# Mutating a minibinder against a MoaD/ThiS family protein

The target is a MoaD/ThiS family protein from Sphingomonas.

Target sequence: MERVTSAFEYEGLQMNVRFYGRLADLLGEQMKLDMADCSIGQLRAAIADRHPLARAEILSQRVRACVHDVIAGEDHLVGAGGTVEFFPPVSGG

Starting minibinder: SYEELKEIAKKYFNAIFDYGLGDKEIARELIEMLKEEVAKYPELADVAEKYLKGHDDVPEGNEHAMFLHIKGAQEEFEAAMEKLQ

Folding the sequences together gives this model.
Amino acid sequence: MERVTSAFEYEGLQMNVRFYGRLADLLGEQMKLDMADCSIGQLRAAIADRHPLARAEILSQRVRACVHDVIAGEDHLVGAGGTVEFFPPVSGG
Amino acid sequence: SYEELKEIAKKYFNAIFDYGLGDKEIARELIEMLKEEVAKYPELADVAEKYLKGHDDVPEGNEHAMFLHIKGAQEEFEAAMEKLQ
Repeated sequence: MERVTSAFEYEGLQMNVRFYGRLADLLGEQMKLDMADCSIGQLRAAIADRHPLARAEILSQRVRACVHDVIAGEDHLVGAGGTVEFFPPVSGG
Repeated sequence: SYEELKEIAKKYFNAIFDYGLGDKEIARELIEMLKEEVAKYPELADVAEKYLKGHDDVPEGNEHAMFLHIKGAQEEFEAAMEKLQ
């Protein structure tokens, strides 16, 4: 089932992003972005551009992305109204 | 108070997400510590105990499964805190 409904209903819809662990300390627990359909990789770049202090962390491929409880690769597409969750790598803090 | 409980939950769940996703024993120890911290609130201690009991079923080395387990614990813990305010 598509998580994004028609664009007419979703005018002004934002992509929802959640961060866990130290990512939340850097970026907050939740973030809303005005982004159309994009890949996980494009989303990371957009977050990094808006939050330079978190750039190294969010661009790290060791930080995993999850969409609807499934690990999402860098080419996975997410649209407006979607939710993406990032969690930190397994190395000690 | 409710605000103190929120800070306790944030502290422990962030630590579990930072240090426990790849180390099942660290995750268990942190959940046990959280349970002790909230012992005077049975509703919260019961949530921690529920996720301690389910912890053994999380496959070792599966960071994704551990993430989902801990996310579920956090969500249920927060829901229980909302009922106490």

Every structure and every change in binding here is a computed prediction, and none comes from an experiment.

## Phe17Asp

We begin with Phe17Asp in the binder's first helix, and it badly underperforms the starting design in silico. Phe17 rests against Tyr20, on a strand of the target. With aspartate there, the complex can no longer be modelled reliably. A short, charged side chain is probably a poor substitute for a ring that covers an aromatic neighbor. The starting design remains our template, the best so far, on which each step builds.

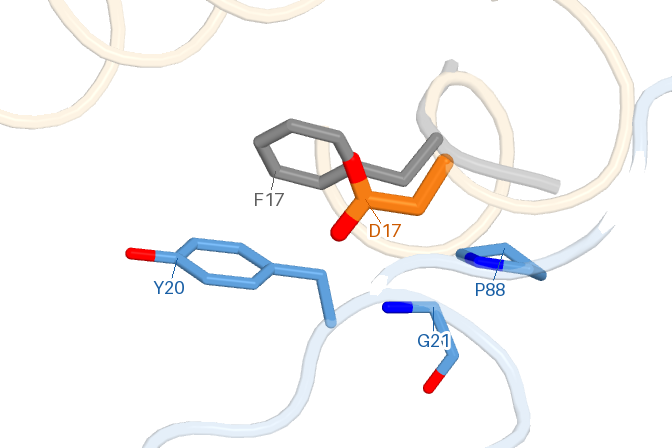
Phe17Asp is overlaid on the template's pose near target Tyr20, Gly21 and Pro88, with the old side chain gray, the new one orange and target residues blue. The close-ups each come from a single predicted structure, whose polar contacts are dashed; the description keeps to bonds found in a majority of the models.

## Tyr19Gly/Leu21Ile/Glu63Gln

Next comes Tyr19Gly/Leu21Ile/Glu63Gln, expected to be a much weaker binder. In the template, loop residue Leu21 touches the target's Phe87, while Glu63, in the fourth helix, forms a salt bridge with target Arg64 and lies against target Val90. Tyr19 has no lasting contact, although glycine could loosen its helix. The variant finds no convincing pose, so we cannot separate these possible costs, and we drop all three mutations.

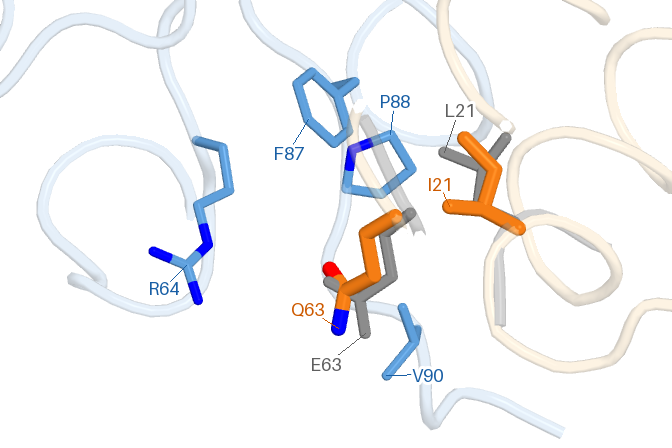
Glu63Gln and Leu21Ile are shown with target Arg64, Phe87, Pro88 and Val90.

## Glu63Tyr/His64Tyr/Phe67Ser

Glu63Tyr/His64Tyr/Phe67Ser, all in the fourth helix, is predicted to be very harmful. Besides Glu63, it replaces His64, which hydrogen-bonds to the backbone of target Asp69 and touches target Val70 and Ile71. It also removes the Phe67 ring from among the target's Tyr20, Cys66, Glu85 and Phe87. Serine is unlikely to fill that space, but with no dependable pose, the blame stays shared. We keep the template.

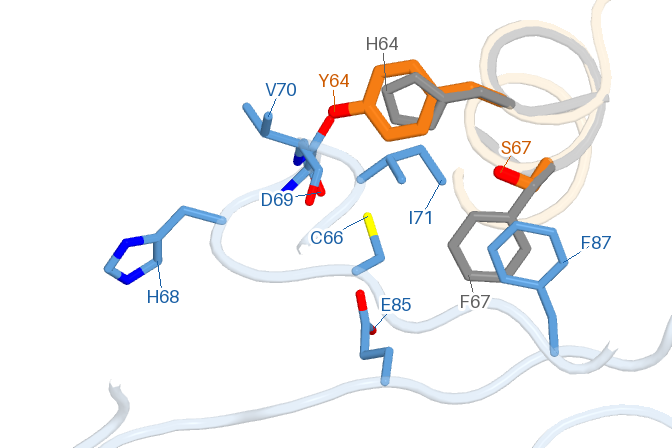
Phe67Ser and His64Tyr are overlaid on the template's pose beside target Cys66, Asp69, Val70, Ile71, Glu85 and Phe87.

## Leu68Lys

Leu68Lys, on the same helix, underperforms by a wide margin in silico. The binder's Leu68 leans on Asp69 in a target loop, so you might imagine lysine making a salt bridge there. Instead, the predicted arrangement becomes uncertain. Perhaps leucine's compact, nonpolar shape matters more than a matching charge. Leucine stays.

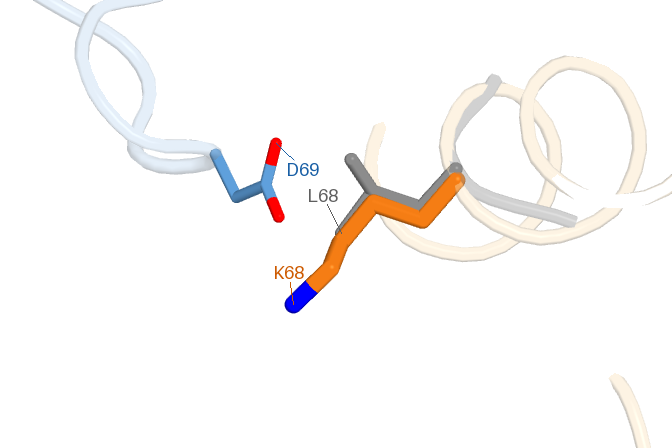
Leu68Lys is overlaid on the template's pose next to target Asp69.

## His64Phe

With His64Phe, the design is expected to be a stronger binder. The histidine's hydrogen bond to the backbone of target Asp69 goes away. In exchange, phenylalanine nestles against Asp69, keeps the contacts with target Val70 and Ile71, and extends to target Cys66 and Phe87. Meanwhile the binder's Phe67 gives up its contact with Cys66.

This patch is largely hydrophobic, and covering it with a nonpolar ring appears to be worth more than the hydrogen bond. The variant becomes the template.

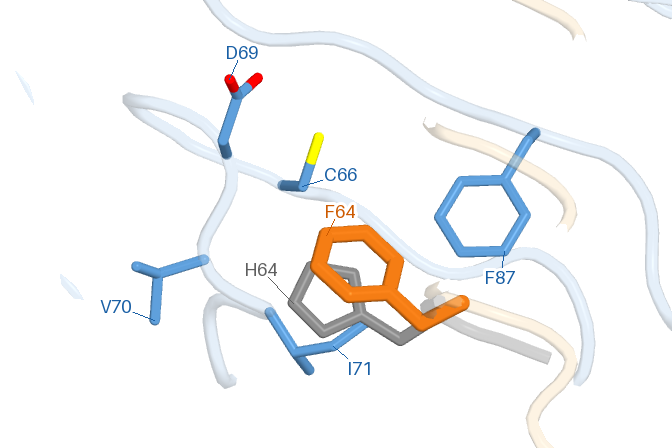
His64Phe is shown among target Cys66, Asp69, Val70, Ile71 and Phe87.

## Ala48Ile/Glu60Val/Ala73Met

The mutations Ala48Ile/Glu60Val/Ala73Met are predicted to be severely harmful. These binder positions lie in the third helix, a loop and the fourth helix, respectively, and none touches the target consistently. Even so, the variant has no trustworthy pose, which the contacts cannot explain. Larger side chains in place of the alanines might crowd the binder's own fold. We leave the set behind.

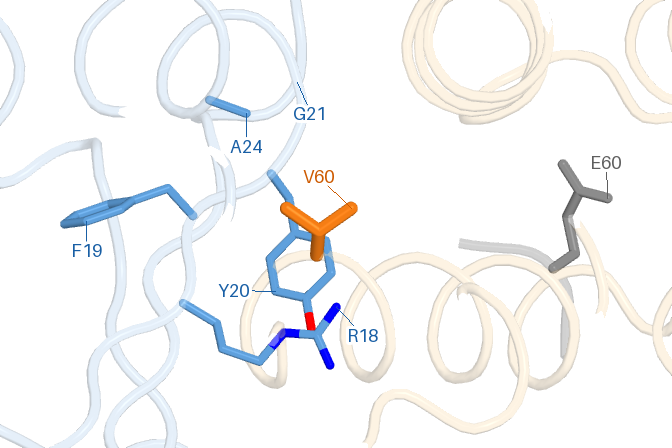
Glu60Val is overlaid on the template's pose, with target Arg18, Phe19, Tyr20, Gly21 and Ala24 drawn.

## Lys10Arg/Asn62Asp/Gln74Lys

Lys10Arg/Asn62Asp/Gln74Lys outperforms the template in silico. In the binder's first helix, Lys10 only grazes target Asp25, whereas arginine forms a salt bridge with it. In the fourth helix, Gln74 only brushes target Tyr20, whereas lysine pairs with target Glu29. Loop position 62 makes no lasting contact either way. The binder's Asn14 also gains a hydrogen bond to the backbone of target Gly21.

Long, positive side chains reaching acidic partners offer a plausible explanation, though we cannot credit any one mutation. All three enter the template.

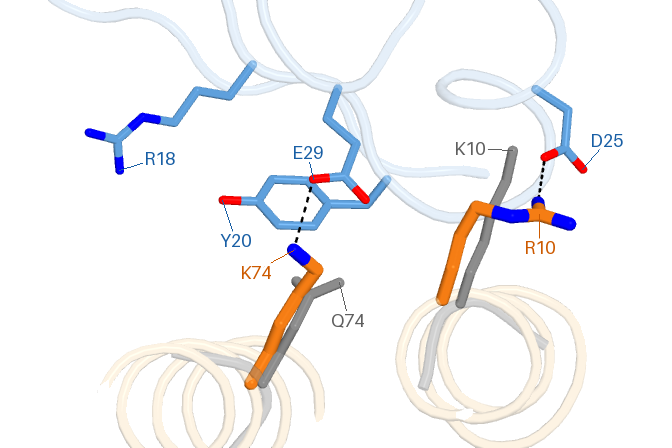
Lys10Arg and Gln74Lys are shown with target Arg18, Tyr20, Asp25 and Glu29.

## Lys24Pro/Lys40Gly/Glu78Gln

Lys24Pro/Lys40Gly/Glu78Gln is predicted to be harmless, with about the same result as the template. Binder positions 24, in the second helix, and 40, in a loop, stay clear of the target before and after. Glu78, in the fourth helix, sits near the like charge of target Glu29, and glutamine removes that pairing while just skimming Glu29. Any relief is either small or offset by the other mutations. We do not carry them forward.

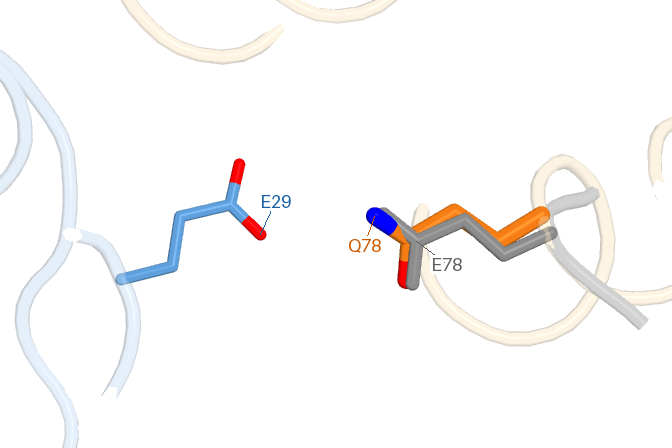
Glu78Gln is shown beside target Glu29.

## Lys6Glu

Reversing a charge in the first helix, Lys6Glu gives what is expected to be a weaker binder. Neither side chain makes a lasting contact with the target. Further along the helix, however, Asn14 loses a hydrogen bond to target Asp25, and the binder's Asp18 is no longer close to that same acid. The effect looks indirect, perhaps because added negative charge nudges the helix away from Asp25. We retain lysine.

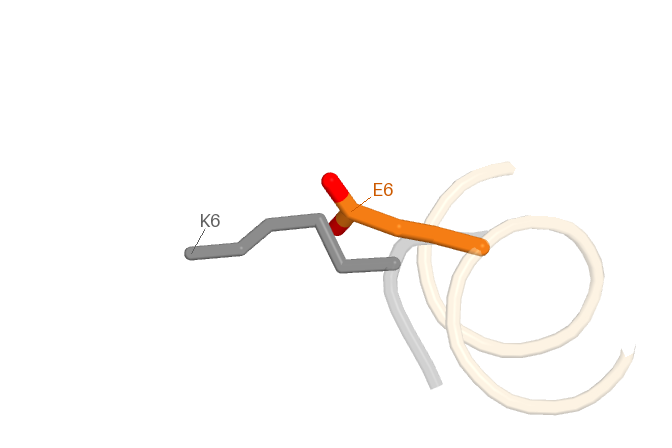
Lys6Glu is shown with no target residue near enough to draw.

## Glu63Trp

Glu63Trp falls far short of the template in silico. By now the binder's Glu63 lies against target Val90 without its earlier salt bridge. A large aromatic ring might seem a natural partner for valine, yet the variant cannot be placed on the target with any certainty. The site may lack room, or the glutamate may contribute something its contacts do not reveal. Glu63 stays.

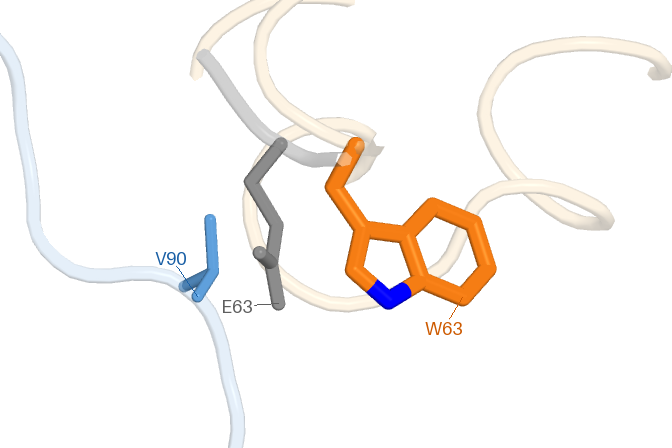
Glu63Trp is overlaid on the template's pose next to target Val90.

## Asp18Asn/Leu21Phe/Glu63Ala

For Asp18Asn/Leu21Phe/Glu63Ala, we expect a far weaker binder. The binder's Asp18, in the first helix, sits against target Gly21 and Arg22 and hydrogen-bonds to the Arg22 backbone. Asparagine would remove its like-charge pairing with target Asp25, but might also weaken that bond. Leu21 now only skims target Phe87, Pro88 and Val90, and alanine at 63 offers Val90 little surface. No reliable pose emerges to show which matters, and the template stands.

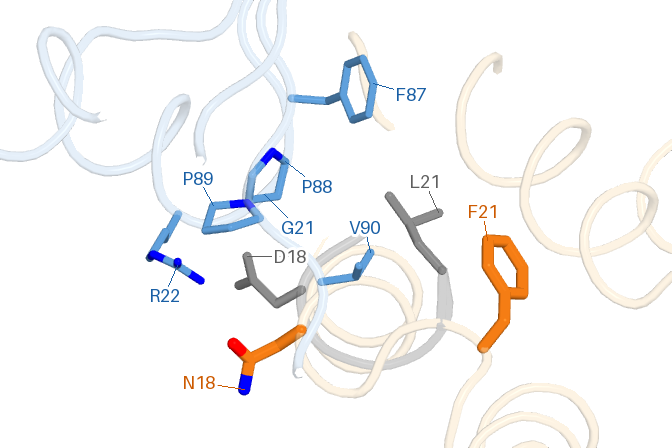
Asp18Asn and Leu21Phe are overlaid on the template's pose near target Gly21, Arg22, Phe87, Pro88 and Val90.

## Phe17Tyr/Phe64Tyr/Phe67Ile

In this step, Phe17Tyr/Phe64Tyr/Phe67Ile is predicted to do great harm. The binder's Phe17 meets target Tyr20, Phe67 meets target Tyr20 and Phe87, and Phe64 covers the patch around target Val70 and Ile71. The substitutions look conservative, but the modelled binding mode becomes doubtful. Hydroxyl groups may be hard to bury here, and branched isoleucine cannot mimic a flat ring. Without knowing which is responsible, we keep all three phenylalanines.

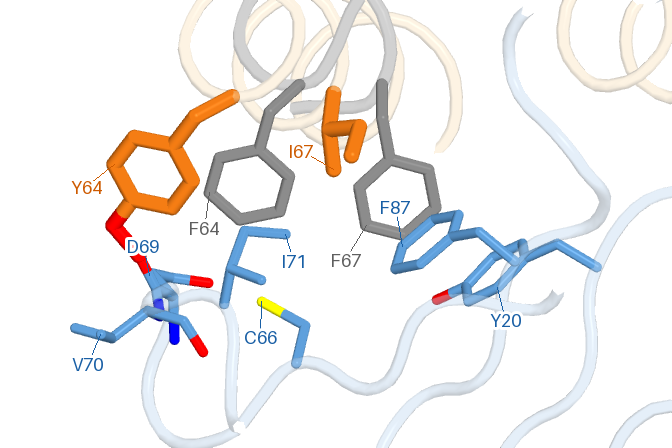
Phe64Tyr and Phe67Ile are shown with target Tyr20, Cys66, Asp69, Val70, Ile71 and Phe87.

## Asn14Gln/Glu63Gln/Lys71Met

Asn14Gln/Glu63Gln/Lys71Met heavily underperforms in silico. The binder's Asn14 hydrogen-bonds to target Asp25 and the Gly21 backbone, a geometry that a longer amide may miss. Lys71, in the fourth helix, lies along target Tyr20 and Glu85 and forms salt bridges with target Asp69 and Glu85, which methionine cannot do. Glu63, beside target Val90, loses its charge too. The variant's pose is too uncertain to apportion the damage, and we discard it.

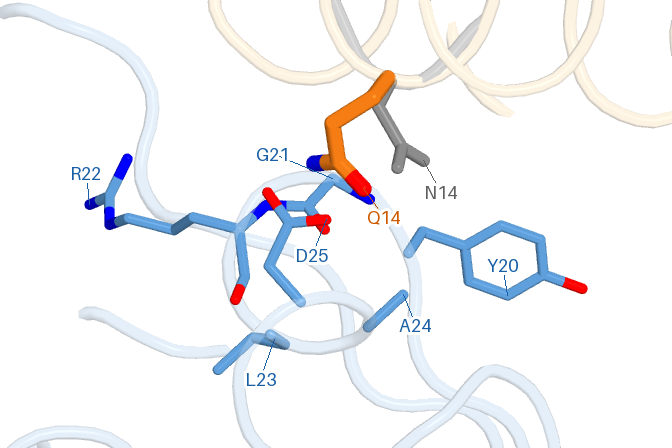
Asn14Gln is overlaid on the template's pose near target Tyr20, Gly21, Arg22 and Asp25.

## Asp18Glu/Leu21Ile/Gly22Tyr

A much weaker binder is also expected from Asp18Glu/Leu21Ile/Gly22Tyr. Glutamate at binder position 18 keeps the hydrogen bond to the backbone of target Arg22 but loses the snug fit against Gly21 and Arg22. In the binder's loop, Ile21 only grazes target Pro88. Tyr22 presses on target Pro89 and Val90, where glycine scarcely reached Val90.

The pose shifts as well, so the new tyrosine contacts may come at the expense of the original fit. The template is unchanged.

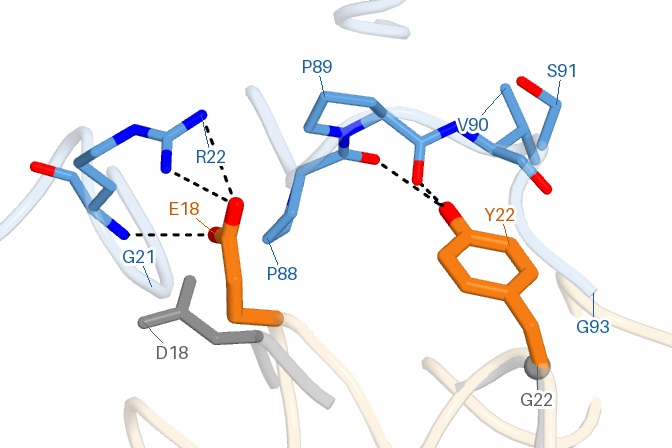
Asp18Glu and Gly22Tyr are shown with target Gly21, Arg22, Pro88, Pro89 and Val90.

## Glu63Arg/Phe64Leu/Glu75Val

The prediction for Glu63Arg/Phe64Leu/Glu75Val is that it is very harmful. Along the binder's fourth helix, it reverses the charge beside target Val90, shrinks the side chain covering the Val70 and Ile71 patch, and removes Glu75, which forms a salt bridge with target Arg18. Any of these could contribute, and no credible pose remains to tell them apart. We adopt none.

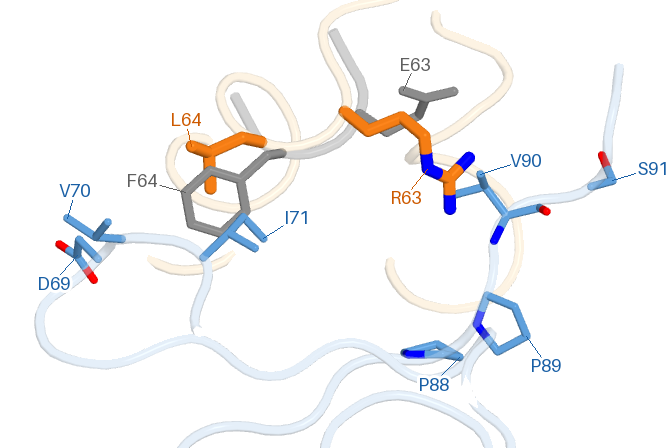
Phe64Leu and Glu63Arg are overlaid on the template's pose near target Asp69, Val70, Ile71 and Val90.

## Phe64Pro

Phe64Pro on its own greatly underperforms in silico. Where phenylalanine spans target Cys66, Asp69, Val70, Ile71 and Phe87, proline reaches only Ile71. The binder's Leu21 settles onto target Phe87 and its Phe67 regains target Cys66, apparently without making up the loss. This supports the idea that the patch needs broad nonpolar cover, although proline may also strain the helix. Phe64 remains.

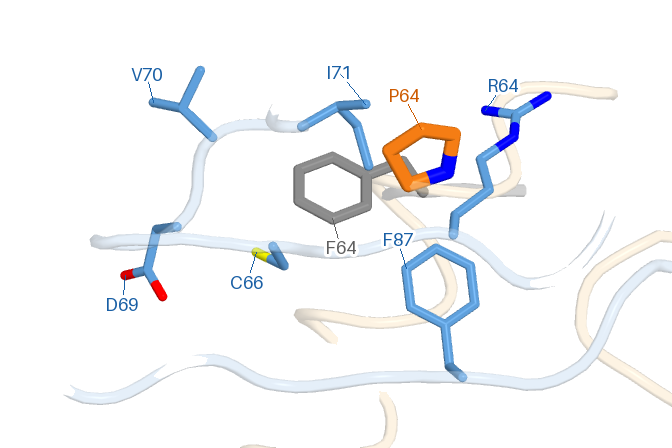
Phe64Pro is shown among target Arg64, Cys66, Asp69, Val70, Ile71 and Phe87.

## Phe67Ser

Taken alone, Phe67Ser is expected to make a far weaker binder. Serine still touches target Phe87 but no longer reaches target Tyr20, and the binder's Phe64 loses Phe87. Other binder residues find new partners: Phe17 meets target Phe87, Lys74 meets target Tyr20, and Asp18 gains a backbone hydrogen bond with target Ser91. These adjustments seem a poor replacement for a ring linking the target's aromatic residues, so we keep Phe67.

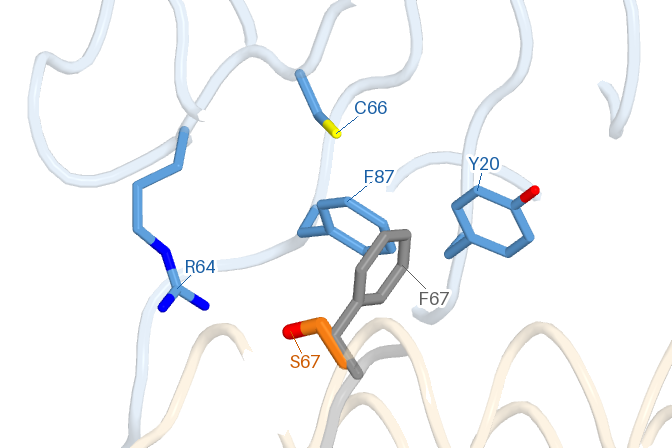
Phe67Ser is shown with target Tyr20, Arg64, Cys66 and Phe87.

## Arg10Glu/Phe17Trp/Glu75Arg

Arg10Glu/Phe17Trp/Glu75Arg is predicted to be strongly harmful. Binder position 10 trades its salt bridge with target Asp25 for a like-charge encounter with target Glu29. Position 75 loses its salt bridge with target Arg18. Trp17 keeps target Tyr20 and adds Gly21, while the binder's Asn14 loses its hold on both Gly21 and Asp25. Mismatched charges and crowding by tryptophan are both plausible causes, and we reject the set.

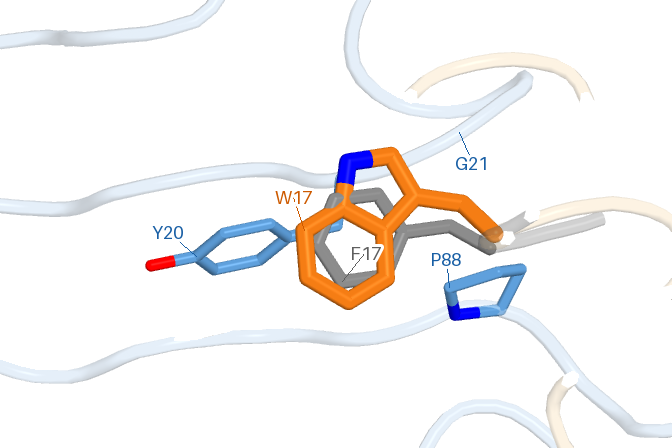
Phe17Trp is shown with target Tyr20, Gly21 and Pro88.

## What the predictions favor

The best design is the template carrying Lys10Arg/Asn62Asp/His64Phe/Gln74Lys. It far outperforms the starting design in silico, and its interface is modelled with confidence.

Its sequence is: SYEELKEIARKYFNAIFDYGLGDKEIARELIEMLKEEVAKYPELADVAEKYLKGHDDVPEGDEFAMFLHIKGAKEEFEAAMEKLQ

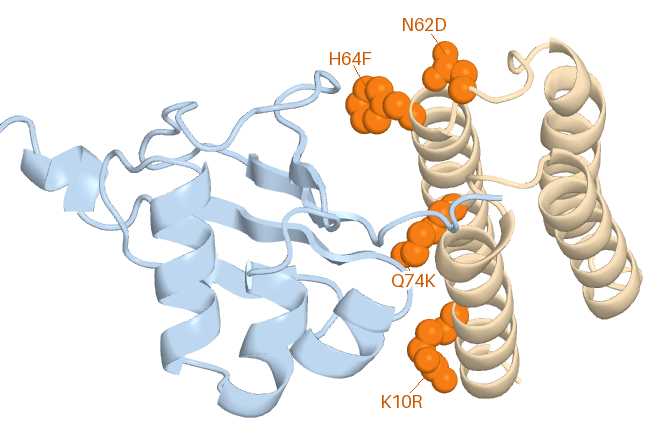
The whole final complex is shown with the target pale blue, the binder pale orange and the side chains that differ from the start as orange spheres.

At the center of the interface, the predictions favor phenylalanines: binder position 64 over the target's Cys66, Val70, Ile71 and Phe87, position 67 against its Tyr20 and Phe87, and position 17 against its Tyr20. Single mutations support each of these. They also favor leucine over lysine at 68, glutamate over tryptophan at 63, and lysine over glutamate at 6.

Around that center, the predictions favor matching polar groups, though this evidence comes from combined mutations. The binder's Arg10 pairs with target Asp25, Lys71 with target Asp69 and Glu85, Lys74 with target Glu29, and Glu75 with target Arg18. The binder's short Asn14 and Asp18 side chains fit the target backbone at Gly21 and Arg22.

The changes to avoid are small or charged replacements for the central rings, reversed charges across the salt bridges, and extra bulk near target Val90. And remember that a new contact, or a position away from the interface, is no guarantee that a mutation is harmless to predicted binding.